The target is the PTS system fructose IIA component from Ligilactobacillus.

Target sequence: MLRLIVSSHGKLAEELVESSYMIFGRQDGVFALEFDLDEDLNDIKEKYRTVLAGVPENDQVIFLCDLFGGSPFNGAKAFIDENSKRYGLIGGVNLAMLIEAYVLRQSGKPLAEVVSMLEETGRYGIRRYEAGDDIDDGC

Starting nanobody, numbered sequentially along the chain: QVQLVESGGGLVQPGRSLRLSCAASGYSLSALYRAWYRQAPGKQRELVASINVVGFPTYADSVKGRFTISRDNGKNTVYLQMNSLKPEDTAVYYCNVNYGQYWGQGTQVTVSS

Folding the sequences together gives this model.
């Protein structure tokens, strides 16, 4: 099973996951982790280790972090550096990326391909409106 | 339950175009991932095109540049514009939601002289 760790400064990760459930429905293997004001890099790494202790060794994990290069992101890098076949990492998470992850983890695609497609989806969904544009129905 | 209503199939000459439509009814959650698959006689069903929650399309290599997947605001409908049709495009085309969770009945596309 492909598991998802959403990680952020403050409550953003929790609220993103809850919003995604409103749209897609509840999901197993999704974890929201908070990085707090008084914490450092070692604190977020320990939170990751605690969650991963309950994840089967054969399960893959993608970290979806709020900011590229932030403490949640940098704490996750060590896991990718140790095992890039098991772990993926994206900074700049948004709702579309998270929802797409629920779909793509059912596809059977290799981890590297899923990570690439999530990045593309997250970027593609960020478009400004210009007067006269056709707008697709939202969820 | 999501219901999928397909239309637009038929018999056409090579080089011509067809536009397939798939209208979905039901709760919008099930329409987050829409796709067209096709199955030719004696072959496995294959993905032709897909469109995701933000409108990002994907295509099989065999149809890139000729086929276009799109969706219509307000109609909950997905389209497949098939240009420059070839005999090898002959197949039953299926509308799909969420990686096989819901399927249409299929519509026959036949490309022949």
């Amino acid at each position: 099973m492909l598991r998802l760790i959403v990680s952020s400064h403050g409550k953003l990760a929790e609220e993103l996951v809850e919003s995604s459930y409103m749209i897609f429905g509840r999901q197993d293997g999704v974890f929201a982790l908070e990085f707090d004001l008084d914490e450092d890099l070692n604190d977020i790494k320990e939170k990751y280790r605690t969650v991963l202790a309950g994840v089967p060794e054969n399960d893959q994990v993608i970290f979806l972090c709020d900011l590229f290069g932030g403490s949640p992101f940098n704490g996750a890098k060590a896991f990718i550096d140790e095992n890039s076949k098991r772990y993926g990492l994206i900074g700049g998470v948004n709702l579309a990326m998270l929802i797409e992850a629920y779909v793509l983890r059912q596809s059977g695609k290799p981890l590297a391909e899923v990570v690439s497609m999530l990045e593309e989806t997250g970027r593609y969904g960020i478009r400004r409106y210009e007067a006269g544009d056709d707008i697709d129905d939202g969820c | 339950q999501v219901q999928l209503v397909e239309s637009g199939g038929g018999l056409v000459q090579p080089g011509r175009s067809l536009r397939l439509s798939c209208a979905a009814s039901g709760y919008s959650l099930s329409a987050l991932y829409r796709a067209w698959y096709r199955q030719a006689p004696g072959k496995q069903r294959e993905l032709v095109a897909s469109i995701n929650v933000v409108g990002f399309p994907t295509y099989a290599d065999s149809v890139k540049g000729r086929f276009t997947i799109s969706r219509d605001n307000g109609k909950n409908t997905v389209y497949l514009q098939m240009n420059s049709l070839k005999p090898e495009d002959t197949a039953v085309y299926y509308c799909n939601v969420n990686y096989g969770q819901y399927w249409g009945q299929g519509t026959q596309v036949t490309v022949s002289s």

All structures and effects on binding are computed predictions rather than measurements.

## Step 1: V53F and T58K

Both substitutions lie in the nanobody's CDR2, where V53 rests against target I99 and T58 makes no lasting contact. Predicted affinity goes up, and this variant becomes the current lead.

F53 keeps I99 and also reaches target C139, while K58 forms a salt bridge with target E120. In CDR3, N98 gains contact with target V103. A larger nonpolar surface and a complementary charge could each help, but this step cannot separate them.

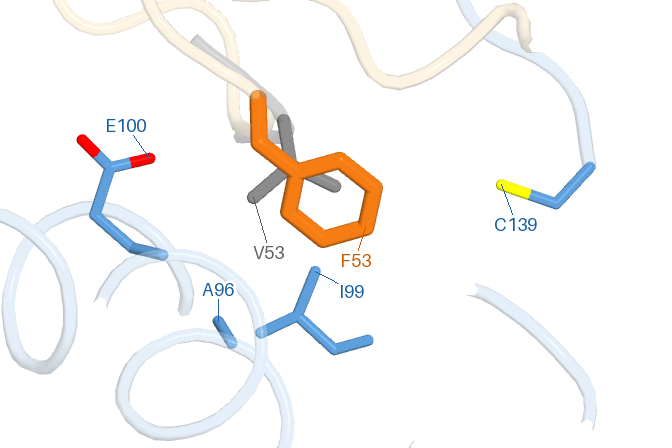
V53F beside target A96, I99, E100 and C139, with the old side chain gray, the new one orange and target residues blue. The close-ups each come from a single predicted structure, whose polar contacts are dashed; the text counts only contacts that most of the models share.

## Step 2: F56L

F56, in CDR2, lies against target E120 and Y124. In the model, F56L appears to improve binding, and it is carried forward.

Leucine touches the same two residues, so the contacts do not explain the gain. A smaller, flexible hydrophobic side chain may simply fit this helix surface better.

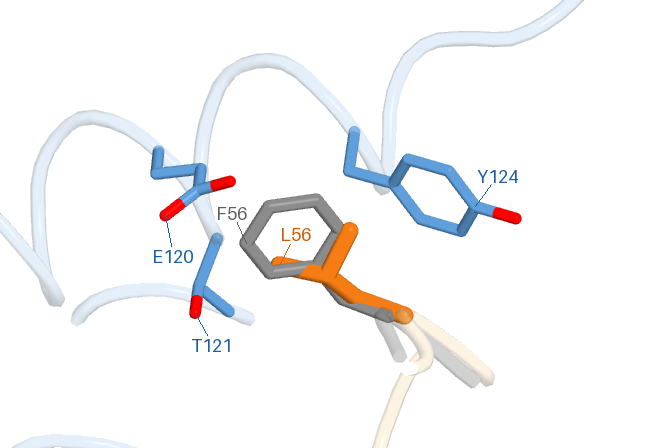
F56L with target E120, T121 and Y124.

## Step 3: G55P

G55, in CDR2, only grazes target Y124. The predicted consequence of proline here is a loss in complex formation, so the current lead stays.

P55 brushes target Y124 and R127. Binder F53 and Y99 gain contacts with target E100, and Y99 also reaches M117, while binder N52 loses its packing on E100. Proline restricts the backbone, which may strain a loop shape that glycine allows.

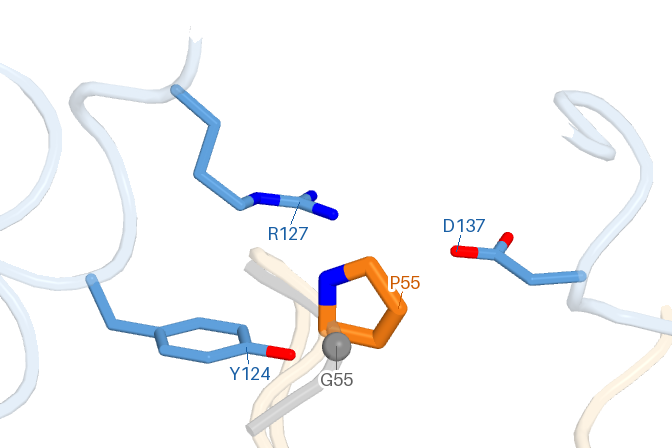
G55P with target Y124, R127 and D137.

## Step 4: G55V

The same glycine, with its faint contact to target Y124, now becomes valine. Predicted affinity drops, and glycine is kept.

Valine makes only glancing contact with target Y124 and R127, and the nanobody's framework residue R71 loses a salt bridge to target D136. Both replacements limit backbone freedom, suggesting that the loop benefits from glycine's flexibility.

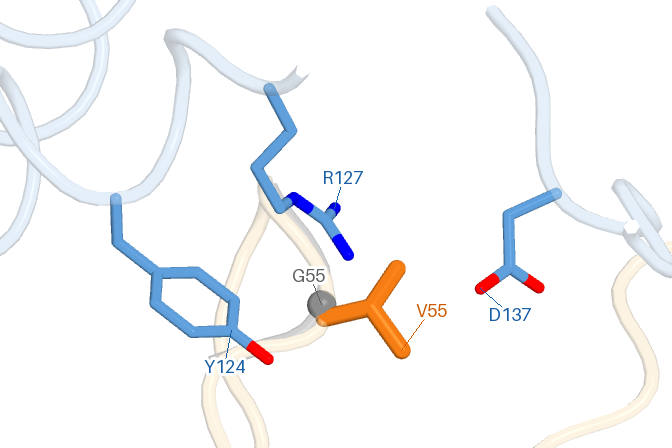
G55V with target Y124, R127 and D137.

## Step 5: N52L and K58E

In CDR2, N52 touches target E100 and hydrogen-bonds to T121, while K58 pairs with target E120. Together, the substitutions appear to impair modelled binding severely, and both are dropped.

The model finds no reliable binding arrangement. Leucine cannot supply the side-chain hydrogen bond, and glutamate would put a negative charge near target E120. Either could be responsible.

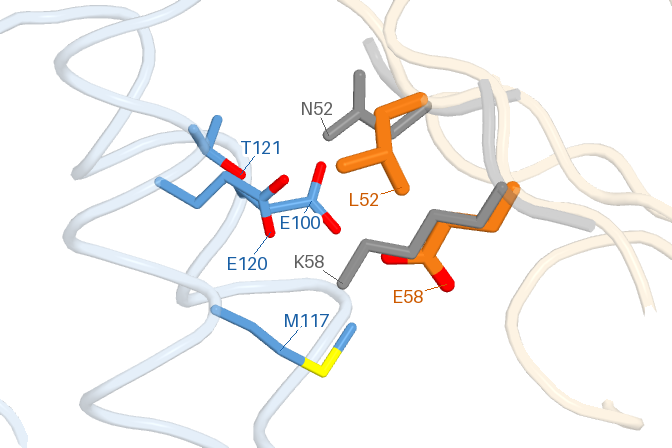
N52L and K58E with target E100, M117, E120 and T121.

## Step 6: N98H and Q101T

In CDR3, N98 lightly touches target V103 and Q106, and Q101 skims Q106. The computed effect on complex formation is a loss, leaving the current lead unchanged.

H98 forms a hydrogen bond to target Q106, but T101 has no persistent contact, and binder Y99 loses target K109. The new bond may not compensate for disturbed packing nearby.

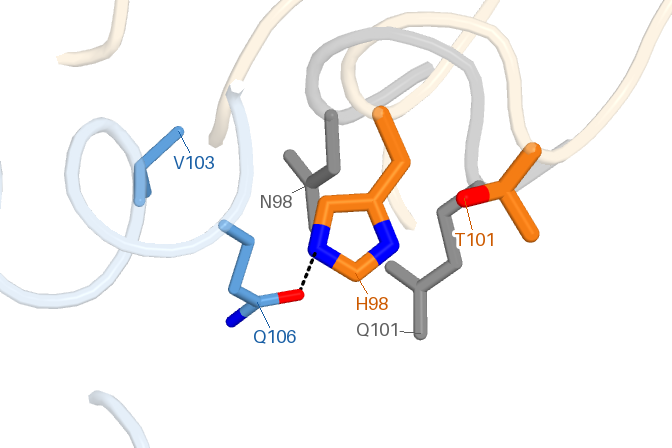
N98H and Q101T with target V103 and Q106.

## Step 7: P57I

P57, in CDR2, makes marginal contact with target Y124. Predicted affinity rises with isoleucine, and the variant becomes the current lead.

I57 itself has no stable contact with the target. Elsewhere, binder Y99 gains packing and a hydrogen bond with target E100, binder N52 loses its packing there, and binder D72 approaches the like-charged target D137. The benefit is probably indirect, perhaps because removing proline lets the loop settle differently.

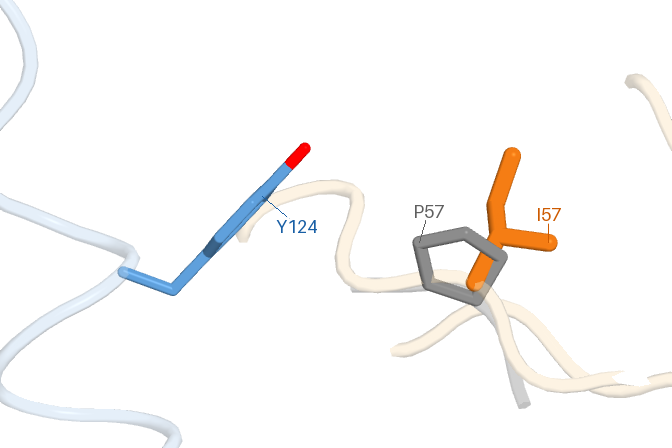
P57I with target Y124.

## Step 8: K58Y

This substitution replaces the CDR2 lysine that forms a salt bridge with target E120. K58Y appears to weaken predicted binding greatly, so lysine stays.

No dependable pose emerges. Together with step 5, this suggests that positive charge suits the position. However, the starting threonine manages without a salt bridge, so tyrosine's bulk may also matter.

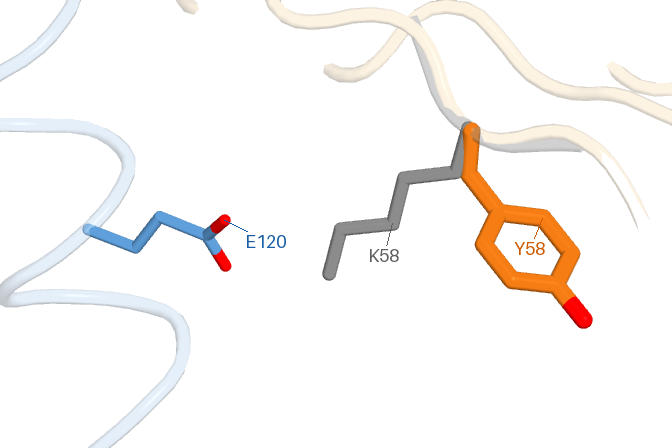
K58Y laid onto the earlier design's pose, with target E120.

## Step 9: V54W and Q101H

V54, in CDR2, sits against target T121, Y124 and G125, and its backbone hydrogen-bonds to R127. Q101 just reaches target Q106. The predicted result for the complex is a large loss, and neither substitution is retained.

W54 instead contacts target A96, I99 and T121 and hydrogen-bonds to the A96 backbone. The R127 bond disappears, binder F53 loses target I99, and binder N73 loses target D137. H101 still only grazes Q106. Tryptophan seems to compete for the surface that F53 uses.

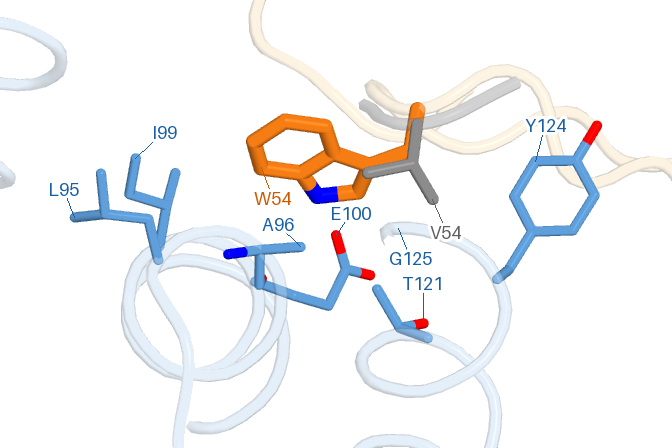
V54W with target residues including A96, I99, T121, Y124 and G125.

## Step 10: Y99R

Y99, in CDR3, hydrogen-bonds to target E100 and lies across E100, V103, L104, S107, K109 and M117. Predicted affinity falls sharply, so tyrosine remains.

Arginine forms a salt bridge with target E100 and retains V103, L104 and S107, but it loses M117 and brings positive charge near K109. Binder N98 also loses target V103. The salt bridge apparently cannot replace an aromatic ring on this partly hydrophobic patch.

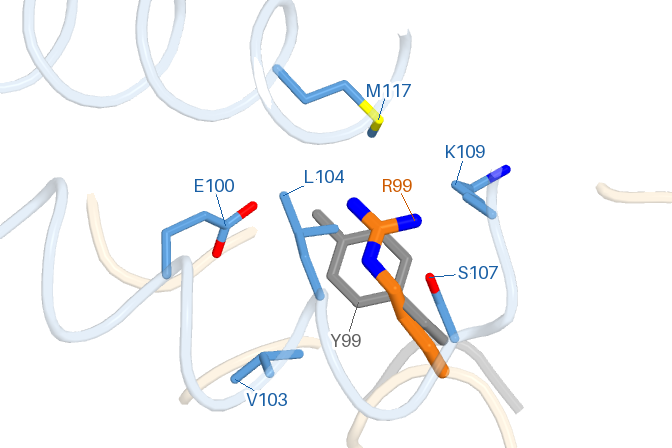
Y99R with target E100, V103, L104, S107, K109 and M117.

## Step 11: G55V and L56G

G55 brushes target Y124, and its neighbor L56 rests on target E120 and Y124. The pair appears to impair computed binding heavily and is discarded.

The model cannot place this variant with confidence. G55V alone is already unfavorable in an earlier lead, and removing the leucine side chain probably adds to the damage.

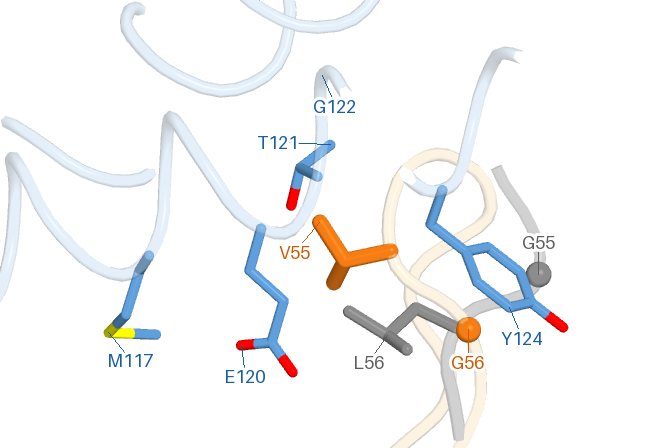
G55V and L56G laid onto the earlier design's pose, with target residues including E120, T121 and Y124.

## Step 12: V54W and Q101S

Tryptophan again replaces the valine that contacts target T121, Y124, G125 and R127, while serine replaces the glutamine near target Q106. The modelled consequence is a loss in complex formation, and the current lead holds.

W54 again shifts toward target A96 and I99, and binder F53 again loses I99. S101 makes no lasting contact. The backbone bond to target R127 survives, which may explain why the loss is milder than in step 9. Tryptophan is the common suspect, although it is never tested alone.

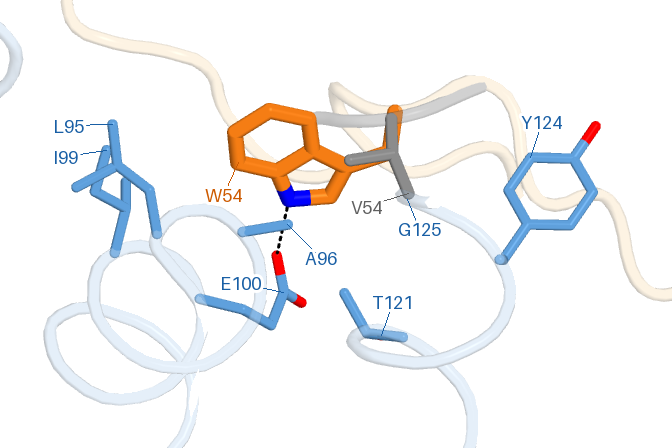
V54W with target residues including A96, I99, T121, Y124 and G125.

## Step 13: L32I

L32, in CDR1, contacts target F24 and V103 in the current lead. Predicted affinity stays about level, and the substitution is not adopted.

Isoleucine keeps both contacts and adds target I99. Rearranging a hydrophobic side chain of the same size seems to matter little here.

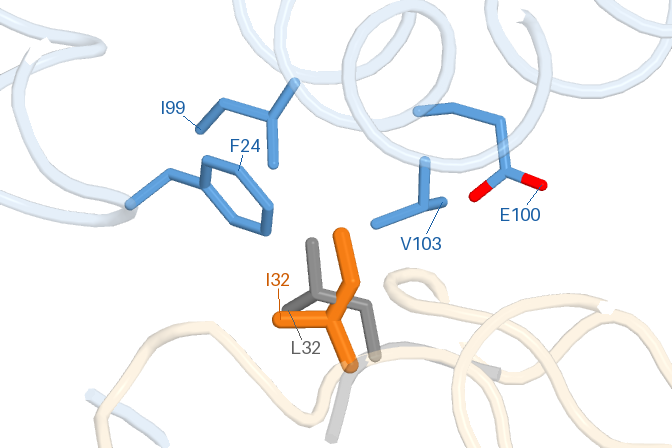
L32I with target F24, I99, E100 and V103.

## Step 14: I51Y and N52M

In CDR2, I51 scarcely reaches target D136, and N52 hydrogen-bonds to target T121. The pair appears to reduce predicted binding substantially, so neither is kept.

Y51 gains a hydrogen bond to target D136, while M52 touches T121 without hydrogen-bonding to it. As in step 5, a large loss accompanies a nonpolar residue at position 52. This points to the asparagine's hydrogen bond, although a second substitution clouds both cases.

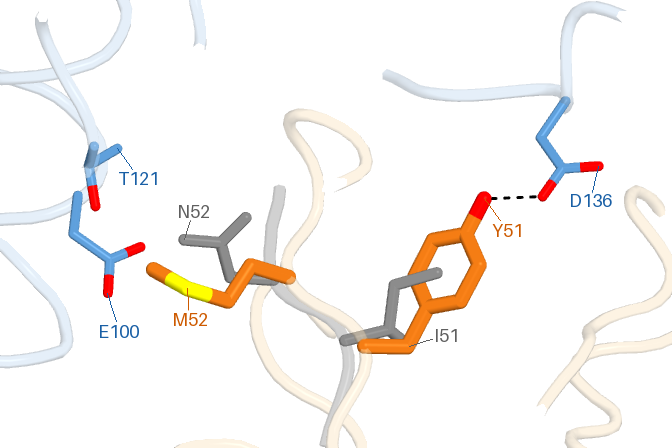
I51Y and N52M with target E100, T121 and D136.

## Step 15: L32F and I51L

L32 lies against target F24 and V103, and I51 has only a faint contact with target D136. The predicted consequence for complex formation is a gain, and both enter the current lead.

F32 spans target I23, F24, I99, V103 and C139, whereas L51 has no persistent contact. Binder F53 gains target E100 and T121, and binder D72 no longer sits near target D137. The ring plausibly fills the hydrophobic patch better than leucine or isoleucine, but I51L may contribute indirectly.

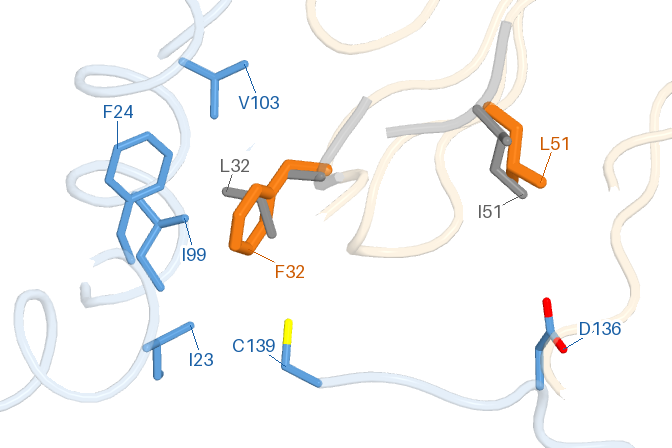
L32F and I51L with target I23, F24, I99, V103, D136 and C139.

## Step 16: L56Y and Y99E

L56 contacts target E120 and Y124, while Y99 covers the patch from target E100 to M117. Predicted affinity goes far down, and the current lead is retained.

Y56 keeps only target Y124. E99 keeps V103, L104 and S107 but loses E100, K109 and M117, and binder R71 loses its salt bridge to target D136. Glutamate offers less surface and may be repelled by target E100, though L56Y could share the blame.

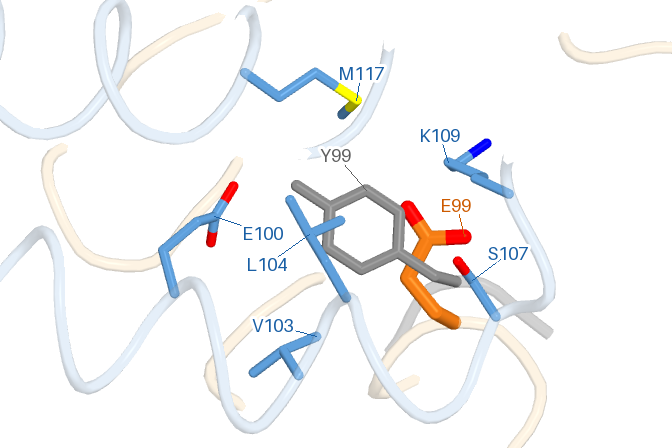
Y99E with target E100, V103, L104, S107, K109 and M117.

## Step 17: L56N and Y99V

Asparagine replaces the leucine on target E120 and Y124, and valine replaces the tyrosine that hydrogen-bonds to target E100. In the model, the pair appears to impair binding greatly and is set aside.

N56 hydrogen-bonds to target E120 and retains Y124, but V99 reaches only V103 and S107. Binder F53 and V54 both lose target T121. Every replacement for Y99 covers less of its patch, which probably contributes to each loss.

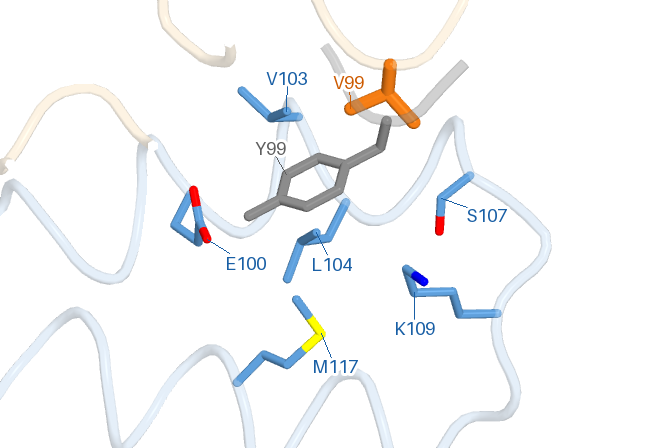
Y99V with target E100, V103, L104, S107, K109 and M117.

## What the predictions favor

The best design overall comes from step 15 and carries L32F, I51L, V53F, F56L, P57I and T58K. Its predicted binding is far better than that of the starting nanobody, and its interface is modelled with confidence.

Final sequence: QVQLVESGGGLVQPGRSLRLSCAASGYSLSAFYRAWYRQAPGKQRELVASLNFVGLIKYADSVKGRFTISRDNGKNTVYLQMNSLKPEDTAVYYCNVNYGQYWGQGTQVTVSS

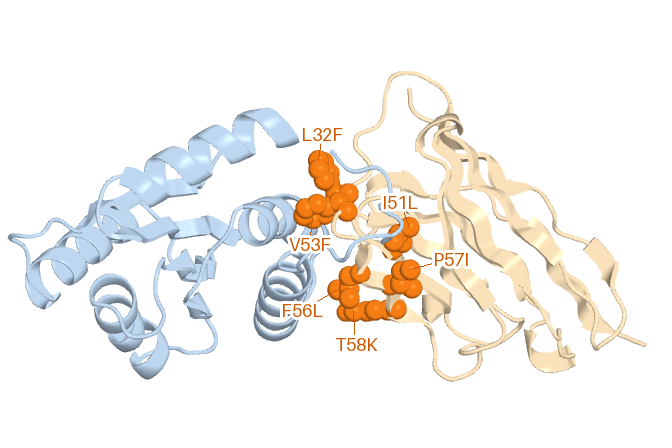
The final complex, with the target pale blue, the binder pale orange and side chains that differ from the start as orange spheres.

The predictions favor aromatic coverage of the target's hydrophobic surface. Binder F32 covers target I23, F24, I99, V103 and C139, and F53 covers A96, I99, E100 and T121. Binder Y99 combines broad packing around target V103, L104 and M117 with a hydrogen bond to E100.

Along the target helix bearing E120 and T121, the model prefers compact or complementary binder residues: asparagine at 52 to hydrogen-bond to T121, valine at 54, leucine at 56, and lysine at 58 to pair with E120. Glycine at 55 and isoleucine in place of proline at 57 seem to help through loop shape. Framework residues R71 and N73 add polar contacts with target D136 and D137.

The predictions argue against proline or valine at binder position 55, tyrosine at 58 and arginine at 99. Paired substitutions also cast doubt on tryptophan at 54, nonpolar residues at 52, glycine at 56, negative charge at 58, and glutamate or valine at 99. On this target, avoid trading established packing for a new hydrogen bond or salt bridge.